# Nanobody design against Branchiostoma calcium-dependent protein kinase 24-like

The target is calcium-dependent protein kinase 24-like from Branchiostoma.

Target sequence, possibly a single domain: MASSTDELEQECEKILSDKELFNDYVARMNHWMRLNNGRVIDLFRKFDTNGDSVVSYQEFKEGMQRLGAPCSLAELHLLAKLLDTDNSRTIDYMEFSKGLRYMRKI

Starting nanobody (both chains are numbered sequentially): QVQLQESGGGLVQAGGSLRLSCTTSGLTLSVYSISWFRQAPGEEREFVGAILWGPGVTDYADSVKGRFTISRDNAKNTFYLQMNSLKTEDTAVYYCAAIGGIFRTDPEDYRYWGQGTQVTVSS

The two are predicted to dock like this:
Amino acid sequence: MASSTDELEQECEKILSDKELFNDYVARMNHWMRLNNGRVIDLFRKFDTNGDSVVSYQEFKEGMQRLGAPCSLAELHLLAKLLDTDNSRTIDYMEFSKGLRYMRKI
Amino acid sequence: QVQLQESGGGLVQAGGSLRLSCTTSGLTLSVYSISWFRQAPGEEREFVGAILWGPGVTDYADSVKGRFTISRDNAKNTFYLQMNSLKTEDTAVYYCAAIGGIFRTDPEDYRYWGQGTQVTVSS
């Protein structure tokens, strides 16, 4: 079920405020990402039509869903927020790569 | 407009303790991190530790693990760096900094910085 941005943000806050939900989310994402890293890199290449290696939140969520990421739409929205250092509502490959290293430490 | 202000620095004897504060304003993001960096004269800023707002996940530089603790006061938008078992090597200007999303250890990734507070550990 697609949700409005406000509903996605509310679901993100729910995950962020519940340590058990957050830990489960991080573990699932890290496990899947380890097995699928090359496919996710290809996602950034596919949407990088201008060579700037930047994708929108919408492109990111859609791409990750097509790759079979084991996450709800809200969980993918949260991943984008965790990786978006300047709140640009886009993600570049450097933000993604560096951010994943810190997510794995959690 | 995001603003950060550190306080609580001073002179302390080796083996002592000190608590720094970082008061934040204008942070409207639901997901962000507050990090502490330090800089001794003639050196680059070095990561000390960080906390992710929300779940409260922390990480620390190896040199301070077990001695330094980051916490927050939800009611006041204030973050603390508790420094115990201080060593002369801990002498530096301490900065708090903010970043969207998960914390990073590279100071060049941070846009918002406080003015710094001096910590001096005497032997």
């Amino acid at each position: 079920m697609a949700s409005s941005t406000d509903e996605l943000e509310q679901e993100c806050e729910k995950i962020l405020s519940d340590k058990e939900l957050f830990n489960d989310y991080v573990a699932r994402m890290n496990h899947w990402m380890r097995l699928n890293n090359g496919r996710v890199i290809d996602l950034f290449r596919k949407f990088d039509t201008n060579g700037d290696s930047v994708v929108s939140y919408q492109e990111f969520k859609e791409g990750m869903q097509r790759l079979g990421a084991p996450c709800s739409l809200a969980e993918l929205h949260l991943l984008a927020k965790l990786l978006d250092t300047d709140n640009s509502r886009t993600i570049d490959y450097m933000e993604f790569s560096k951010g994943l290293r810190y997510m794995r430490k959690i | 407009q995001v603003q950060l202000q550190e306080s609580g620095g001073g002179l302390v004897q080796a083996g002592g303790s000190l608590r720094l504060s970082c008061t934040t304003s204008g942070l409207t993001l639901s997901v962000y991190s507050i990090s502490w960096f330090r800089q001794a004269p003639g050196e680059e800023r070095e990561f000390v530790g960080a906390i992710l707002w929300g779940p409260g996940v922390t990480d620390y530089a190896d040199s301070v693990k077990g001695r330094f603790t980051i916490s927050r006061d939800n009611a006041k938008n204030t973050f603390y760096l508790q420094m115990n078992s201080l060593k002369t090597e801990d002498t530096a200007v301490y900065y708090c900094a903010a970043i969207g999303g998960i914390f990073r250890t590279d100071p060049e990734d941070y846009r918002y910085w406080g003015q710094g507070t001096q910590v001096t550990v005497s032997s």

The structures and effects on binding described here are all computational predictions, not experimental measurements.

## CDR3 and the target loop around T85

Design 1 makes the nanobody mutation G101->E in CDR3, where the glycine grazes target K81, L82 and D84. It scores far below the starting sequence, which remains the current lead. The mutant cannot be placed on the target with confidence. Glycine may be needed here for a close approach, or for a backbone shape that other residues adopt poorly.

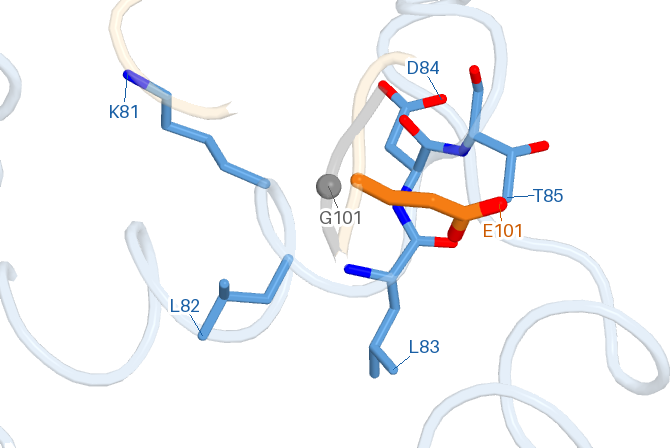
G101->E overlaid on the starting pose, with the old residue in gray, the new one in orange, and target K81, L82, L83, D84 and T85 in blue. In every panel, a dashed line is a polar contact in that particular model; the discussion ignores those that don't recur across predictions.

Design 2 changes the neighboring glycine, G100->L, whose backbone forms a hydrogen bond with that of target T85. The calculation strongly disfavors it. No reliable binding mode emerges, but leucine may be a poor match for this polar target loop because its side chain cannot form hydrogen bonds.

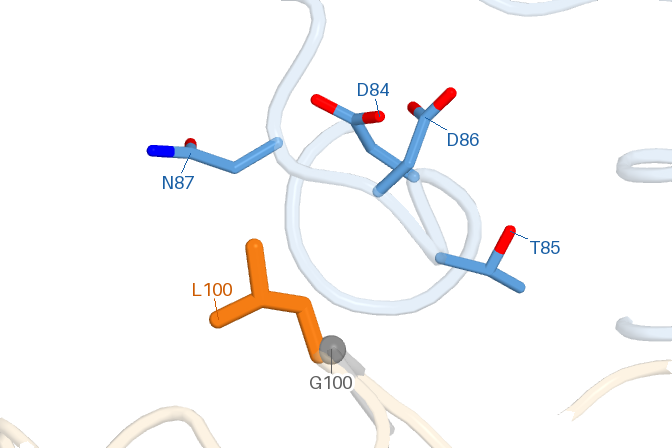
G100->L overlaid on the starting pose, beside target D84, T85, D86 and N87.

Design 3 combines W53->R and G54->V in CDR2 with G100->S. W53 has no consistent partner, G54 brushes target L16, and G100 has its backbone bond to target T85. The combination is predicted to be tolerated, with essentially no change, and the current lead stays.

R53 also lacks a steady contact, while V54 rests against target L16. S100 keeps the backbone bond, adds a hydrogen bond to the backbone of target D84, and lies against T85 and N87. Nanobody I102 loses its contact with target I106, so gains and losses may cancel.

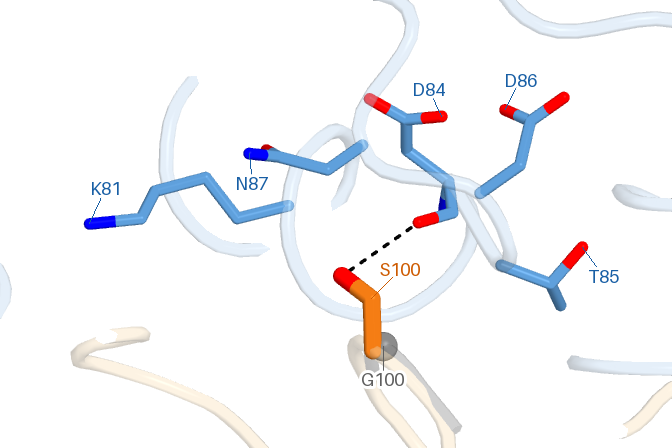
G100->S with target K81, D84, T85, D86 and N87.

## Contacts with the target helices and the adjoining loop

Design 4 brings together S30->R and I34->V in CDR1 and D59->F in CDR2. Beforehand, S30 hydrogen-bonds to target K81, I34 makes no lasting contact, and D59 forms a salt bridge with target K105. This design outperforms the start in silico and becomes the current lead, carrying all three mutations forward.

R30 forms a salt bridge with target E13, F59 lies against target K105, and V34 has no steady partner. Nanobody R104 gives up a hydrogen bond to the backbone of target L83. The new charge pair and an aromatic ring against lysine's hydrocarbon stem could both help, though this comparison cannot separate them.

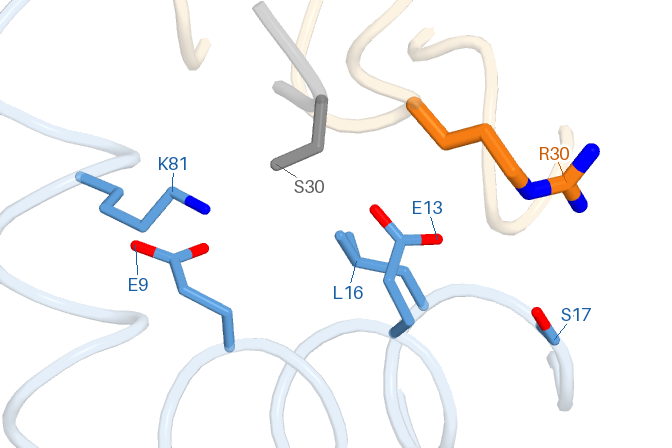
S30->R with target E9, E13, L16, S17 and K81.

Design 5 alters CDR2 with G54->R, G56->S and V57->L. The glycines skim target L16 and K19, respectively, while V57 sits against target K19, F22 and I106. The result scores below the current lead. R54 gains a salt bridge to target E13, but S56 has no stable contact and L57 retains only F22. The lost packing may outweigh a second charge pair with a glutamate that nanobody R30 already engages.

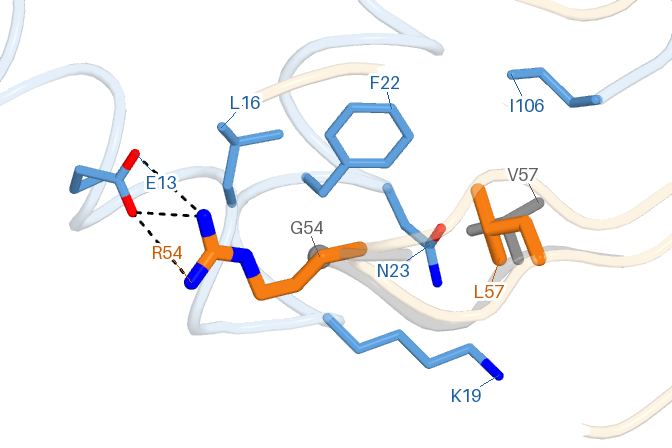
V57->L and G54->R with target E13, L16, K19, F22, N23 and I106.

Design 6 carries P55->V, I99->R and I102->L. P55 contacts target L16 and F22, and I99 contacts target T85. I102 makes a backbone hydrogen bond with target L82 and nestles among target G99, Y102, M103 and I106. Together the mutations are predicted to be severely damaging, and no dependable complex is obtained. Three packing sites change at once, so the loss cannot be assigned to any one.

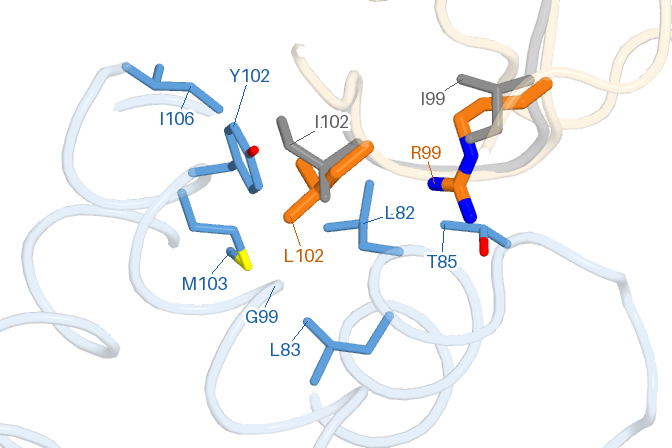
I102->L and I99->R superimposed on the current lead's pose, near target L82, T85, G99, Y102, M103 and I106.

In design 7, the mutations are F59->K, I99->V and G100->F. In the current lead, F59 leans on target K105 and I99 on target T85, which G100 now only brushes. The design underperforms by a wide margin in silico, and its placement is uncertain. Lysine facing target K105 could be repulsive, and phenylalanine offers the polar loop no side-chain hydrogen bonds, but neither explanation is tested alone.

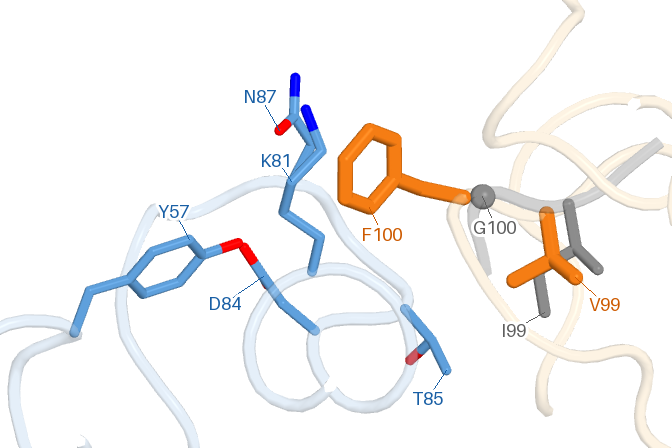
G100->F and I99->V with target Y57, K81, D84, T85 and N87.

Design 8 introduces L52->Y, G54->A and G100->A. L52 sits against target F22 and L82, while the glycines make glancing contact with target L16 and T85, respectively. It scores far below the current lead, with no trustworthy structure to interpret. Tyrosine may be too bulky or polar for the hydrophobic patch, although either alanine could also contribute.

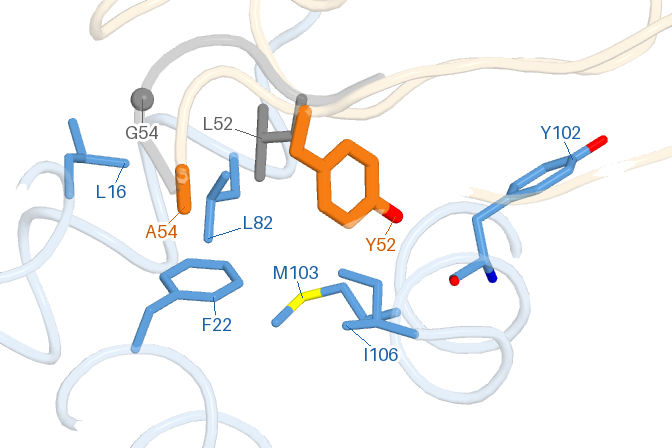
L52->Y and G54->A superimposed on the current lead's pose, near target L16, F22, L82, Y102, M103 and I106.

Design 9 makes the single reversion F59->D, replacing the ring that lies against target K105. It is disfavored by the calculation. The aspartate hardly reaches K105 and does not recover the salt bridge seen at the start. This isolates an advantage for phenylalanine in this background, plausibly because packing along a flexible lysine is worth more than an exposed, unreliable charge pair.

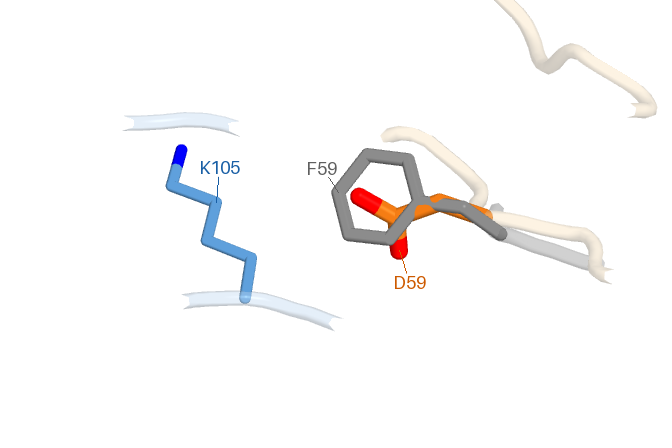
F59->D beside target K105.

## The hydrophobic surface around target L16, F22 and L82

Design 10 pairs V31->I in CDR1 with G54->V. V31 fits against target L16, K81 and L82, and G54 lightly touches L16. The pair is predicted to be highly damaging. I31 keeps L16 and K81 but loses L82, while V54 settles against L16. Since G54->V is tolerated within design 3, a poor fit of the longer isoleucine is the likelier cause, though the backgrounds differ.

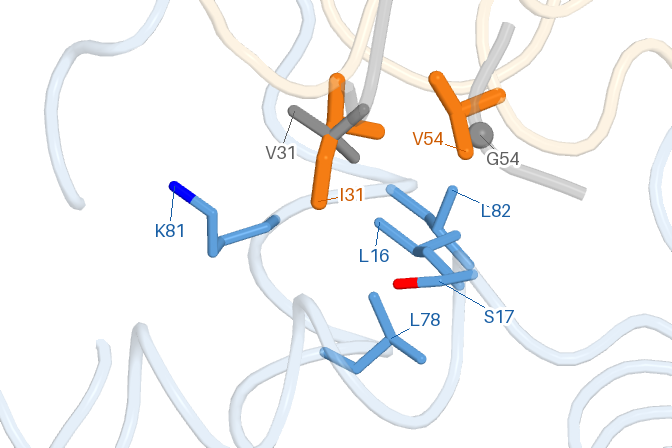
V31->I and G54->V with target L16, S17, L78, K81 and L82.

Design 11 shortens the same valine with V31->A, trimming the side chain that meets target L16, K81 and L82. It underperforms the current lead in silico. Alanine retains only faint contact with L16 and K81, suggesting that valine's branches are needed to fill this site.

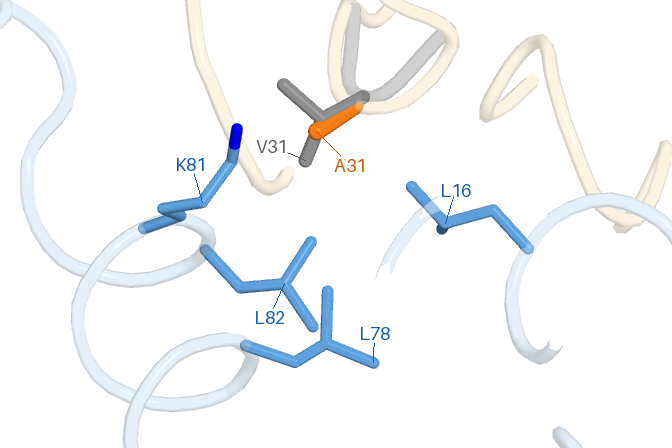
V31->A with target L16, L78, K81 and L82.

Design 12 combines L52->I with T105->G in CDR3. L52 contacts target F22 and L82, while T105 rests on target Y102 and hydrogen-bonds to it through both backbone and side chain. The calculation favors this design, which becomes the current lead with both mutations.

I52 keeps only the F22 contact, and G105 only its backbone hydrogen bond to Y102. These reduced contacts do not explain the gain. Relief of strain is possible, but neither mutation is tested separately.

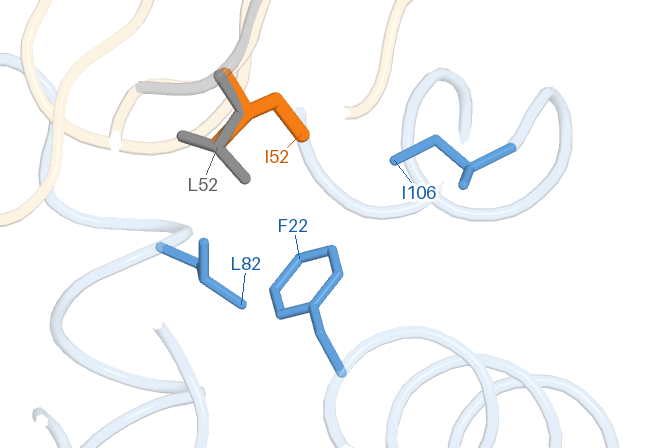
L52->I with target F22, L82 and I106.

## The center of CDR3

Design 13 makes the mutation I102->F. The isoleucine is bonded backbone to backbone with target L82 and surrounded by target G99, Y102, M103 and I106. The mutant scores far below the current lead.

F102 preserves the backbone bond and the M103 and I106 contacts, but trades G99 and Y102 for target V26 and L82. Nanobody F103 loses target I106, and nanobody R104 loses its hydrogen bond to the backbone of target E95 while coming close to the like charge of K98. The larger ring appears to disturb the neighboring stretch of CDR3.

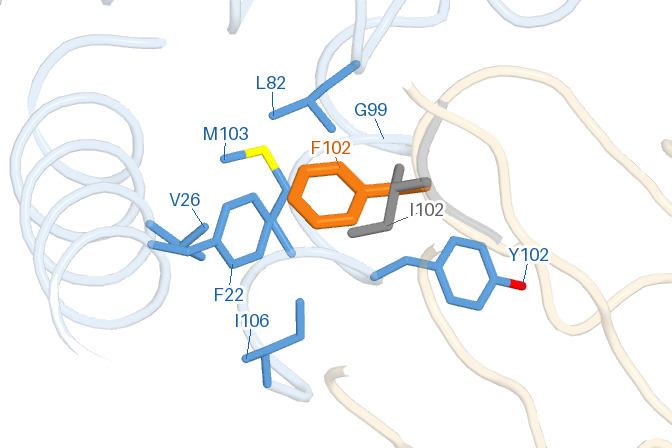
I102->F among target F22, V26, L82, G99, Y102, M103 and I106.

Design 14 introduces G101->L at the glycine that skims target K81, L82 and D84. It is heavily disfavored by the calculation and yields no convincing bound arrangement. With a charged and a hydrophobic replacement faring similarly, limited space or backbone geometry seems a better explanation than polarity.

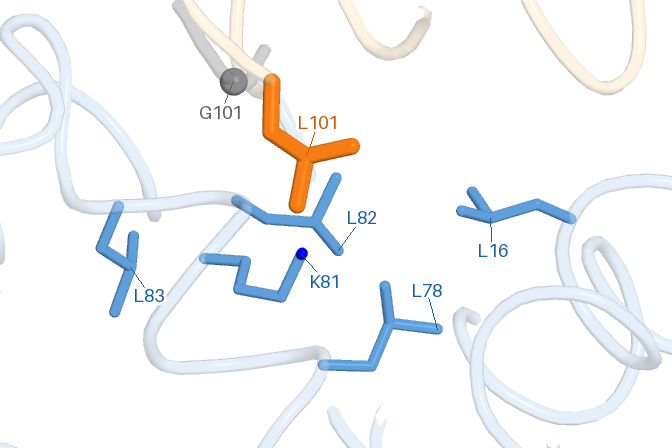
G101->L overlaid on the current lead's pose, near target L16, L78, K81, L82 and L83.

Design 15 groups G100->S, G101->S and R104->Y. G100 shares a backbone hydrogen bond with target T85, and G101 grazes target K81, L82 and D84. R104 bonds to the backbone of target E95 and lies along K98 and Y102. The set is predicted to be very damaging, and the binding mode is unresolved. Losing G101 is a reasonable suspect given designs 1 and 14, but removing the arginine may matter too.

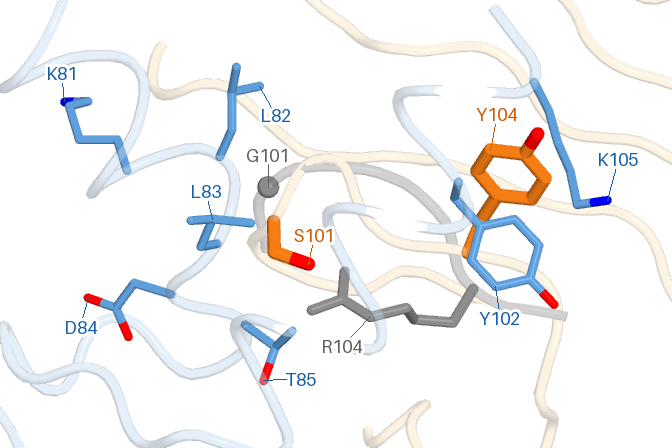
R104->Y and G101->S overlaid on the current lead's pose, near target K81 through T85, Y102 and K105.

Design 16 carries G100->H alone, at the glycine whose backbone bonds to target T85. It scores above the current lead and takes its place. H100 replaces that bond with hydrogen bonds to target N87 and the backbones of K81 and D84, and it fits against K81, T85 and N87. There is evidently room for a sizable side chain in the model. Histidine probably differs from leucine here because it satisfies polar groups as it fills the space.

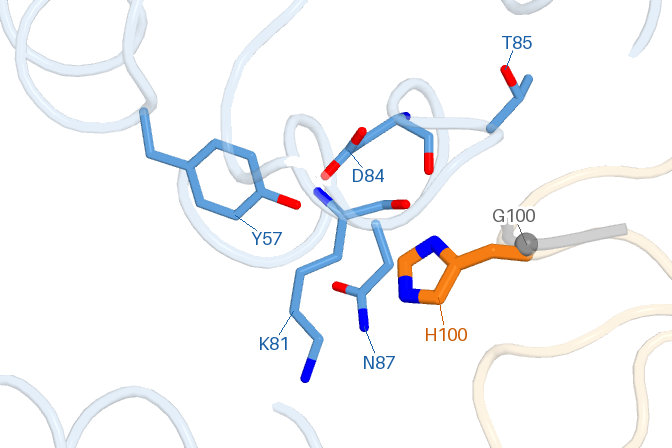
G100->H with target Y57, K81, D84, T85 and N87.

## CDR2 beside target L16

Design 17 makes the mutation G54->D, where the glycine lightly touches target L16 and S17. It greatly underperforms the current lead in silico. D54 presses against L16, and nanobody V57 loses its contact with target K19. Holding a carboxylate against leucine likely costs hydration without supplying a polar partner, and it may also shift CDR2.

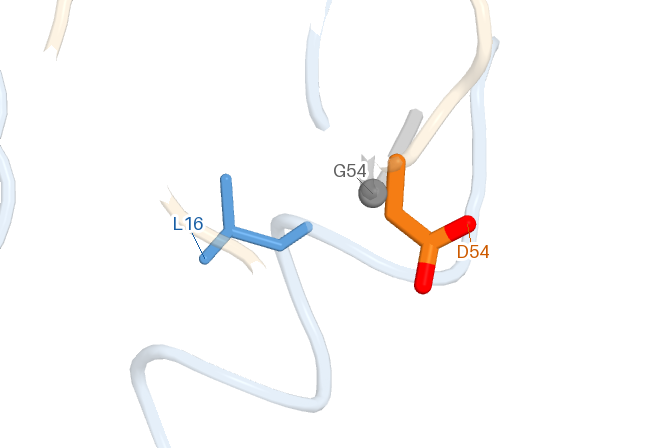
G54->D beside target L16.

## The complete interface

Design 16 is the best overall, scoring far above the start with a confidently predicted interface. It carries S30->R, I34->V, L52->I, D59->F, G100->H and T105->G.

Final nanobody sequence: QVQLQESGGGLVQAGGSLRLSCTTSGLTLRVYSVSWFRQAPGEEREFVGAIIWGPGVTFYADSVKGRFTISRDNAKNTFYLQMNSLKTEDTAVYYCAAIHGIFRGDPEDYRYWGQGTQVTVSS

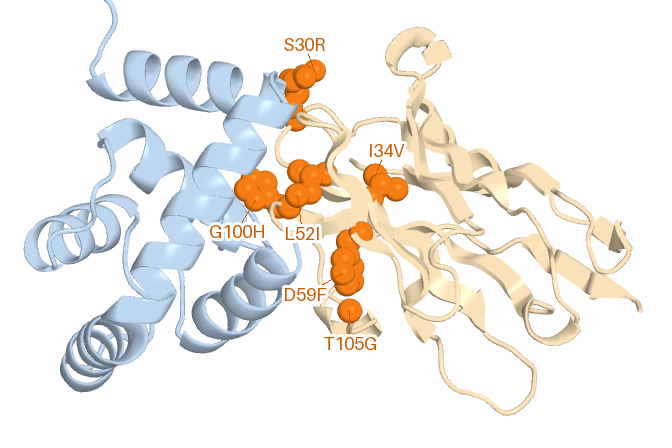
The final complex, with the target in pale blue, the nanobody in pale orange, and side chains that differ from the start as orange spheres.

The predictions favor compact hydrophobic residues against the target's helices. Nanobody V31, I52, P55 and V57 cover the surface around target L16, F22 and L82, while nanobody I102 fits against target G99, Y102 and M103 and bonds to the backbone of L82. Size appears important, with valine preferred to alanine at 31 and isoleucine to phenylalanine at 102.

At the target's polar loop, the favored arrangement is a hydrogen-bonding histidine at nanobody position 100, between I99 and a glycine at 101. Around this core, nanobody R30 and D109 pair with the opposite charges of target E13 and K98. The nanobody's aromatic F59 lies on target K105, and its F103, R104 and G105 gather around target Y102.

The calculations argue against replacing nanobody G101, or placing leucine at 100 or aspartate at 54 or 59. Isoleucine at 31, tyrosine at 52 and leucine at 57 also warrant caution, although they are disfavored only in combination with other mutations.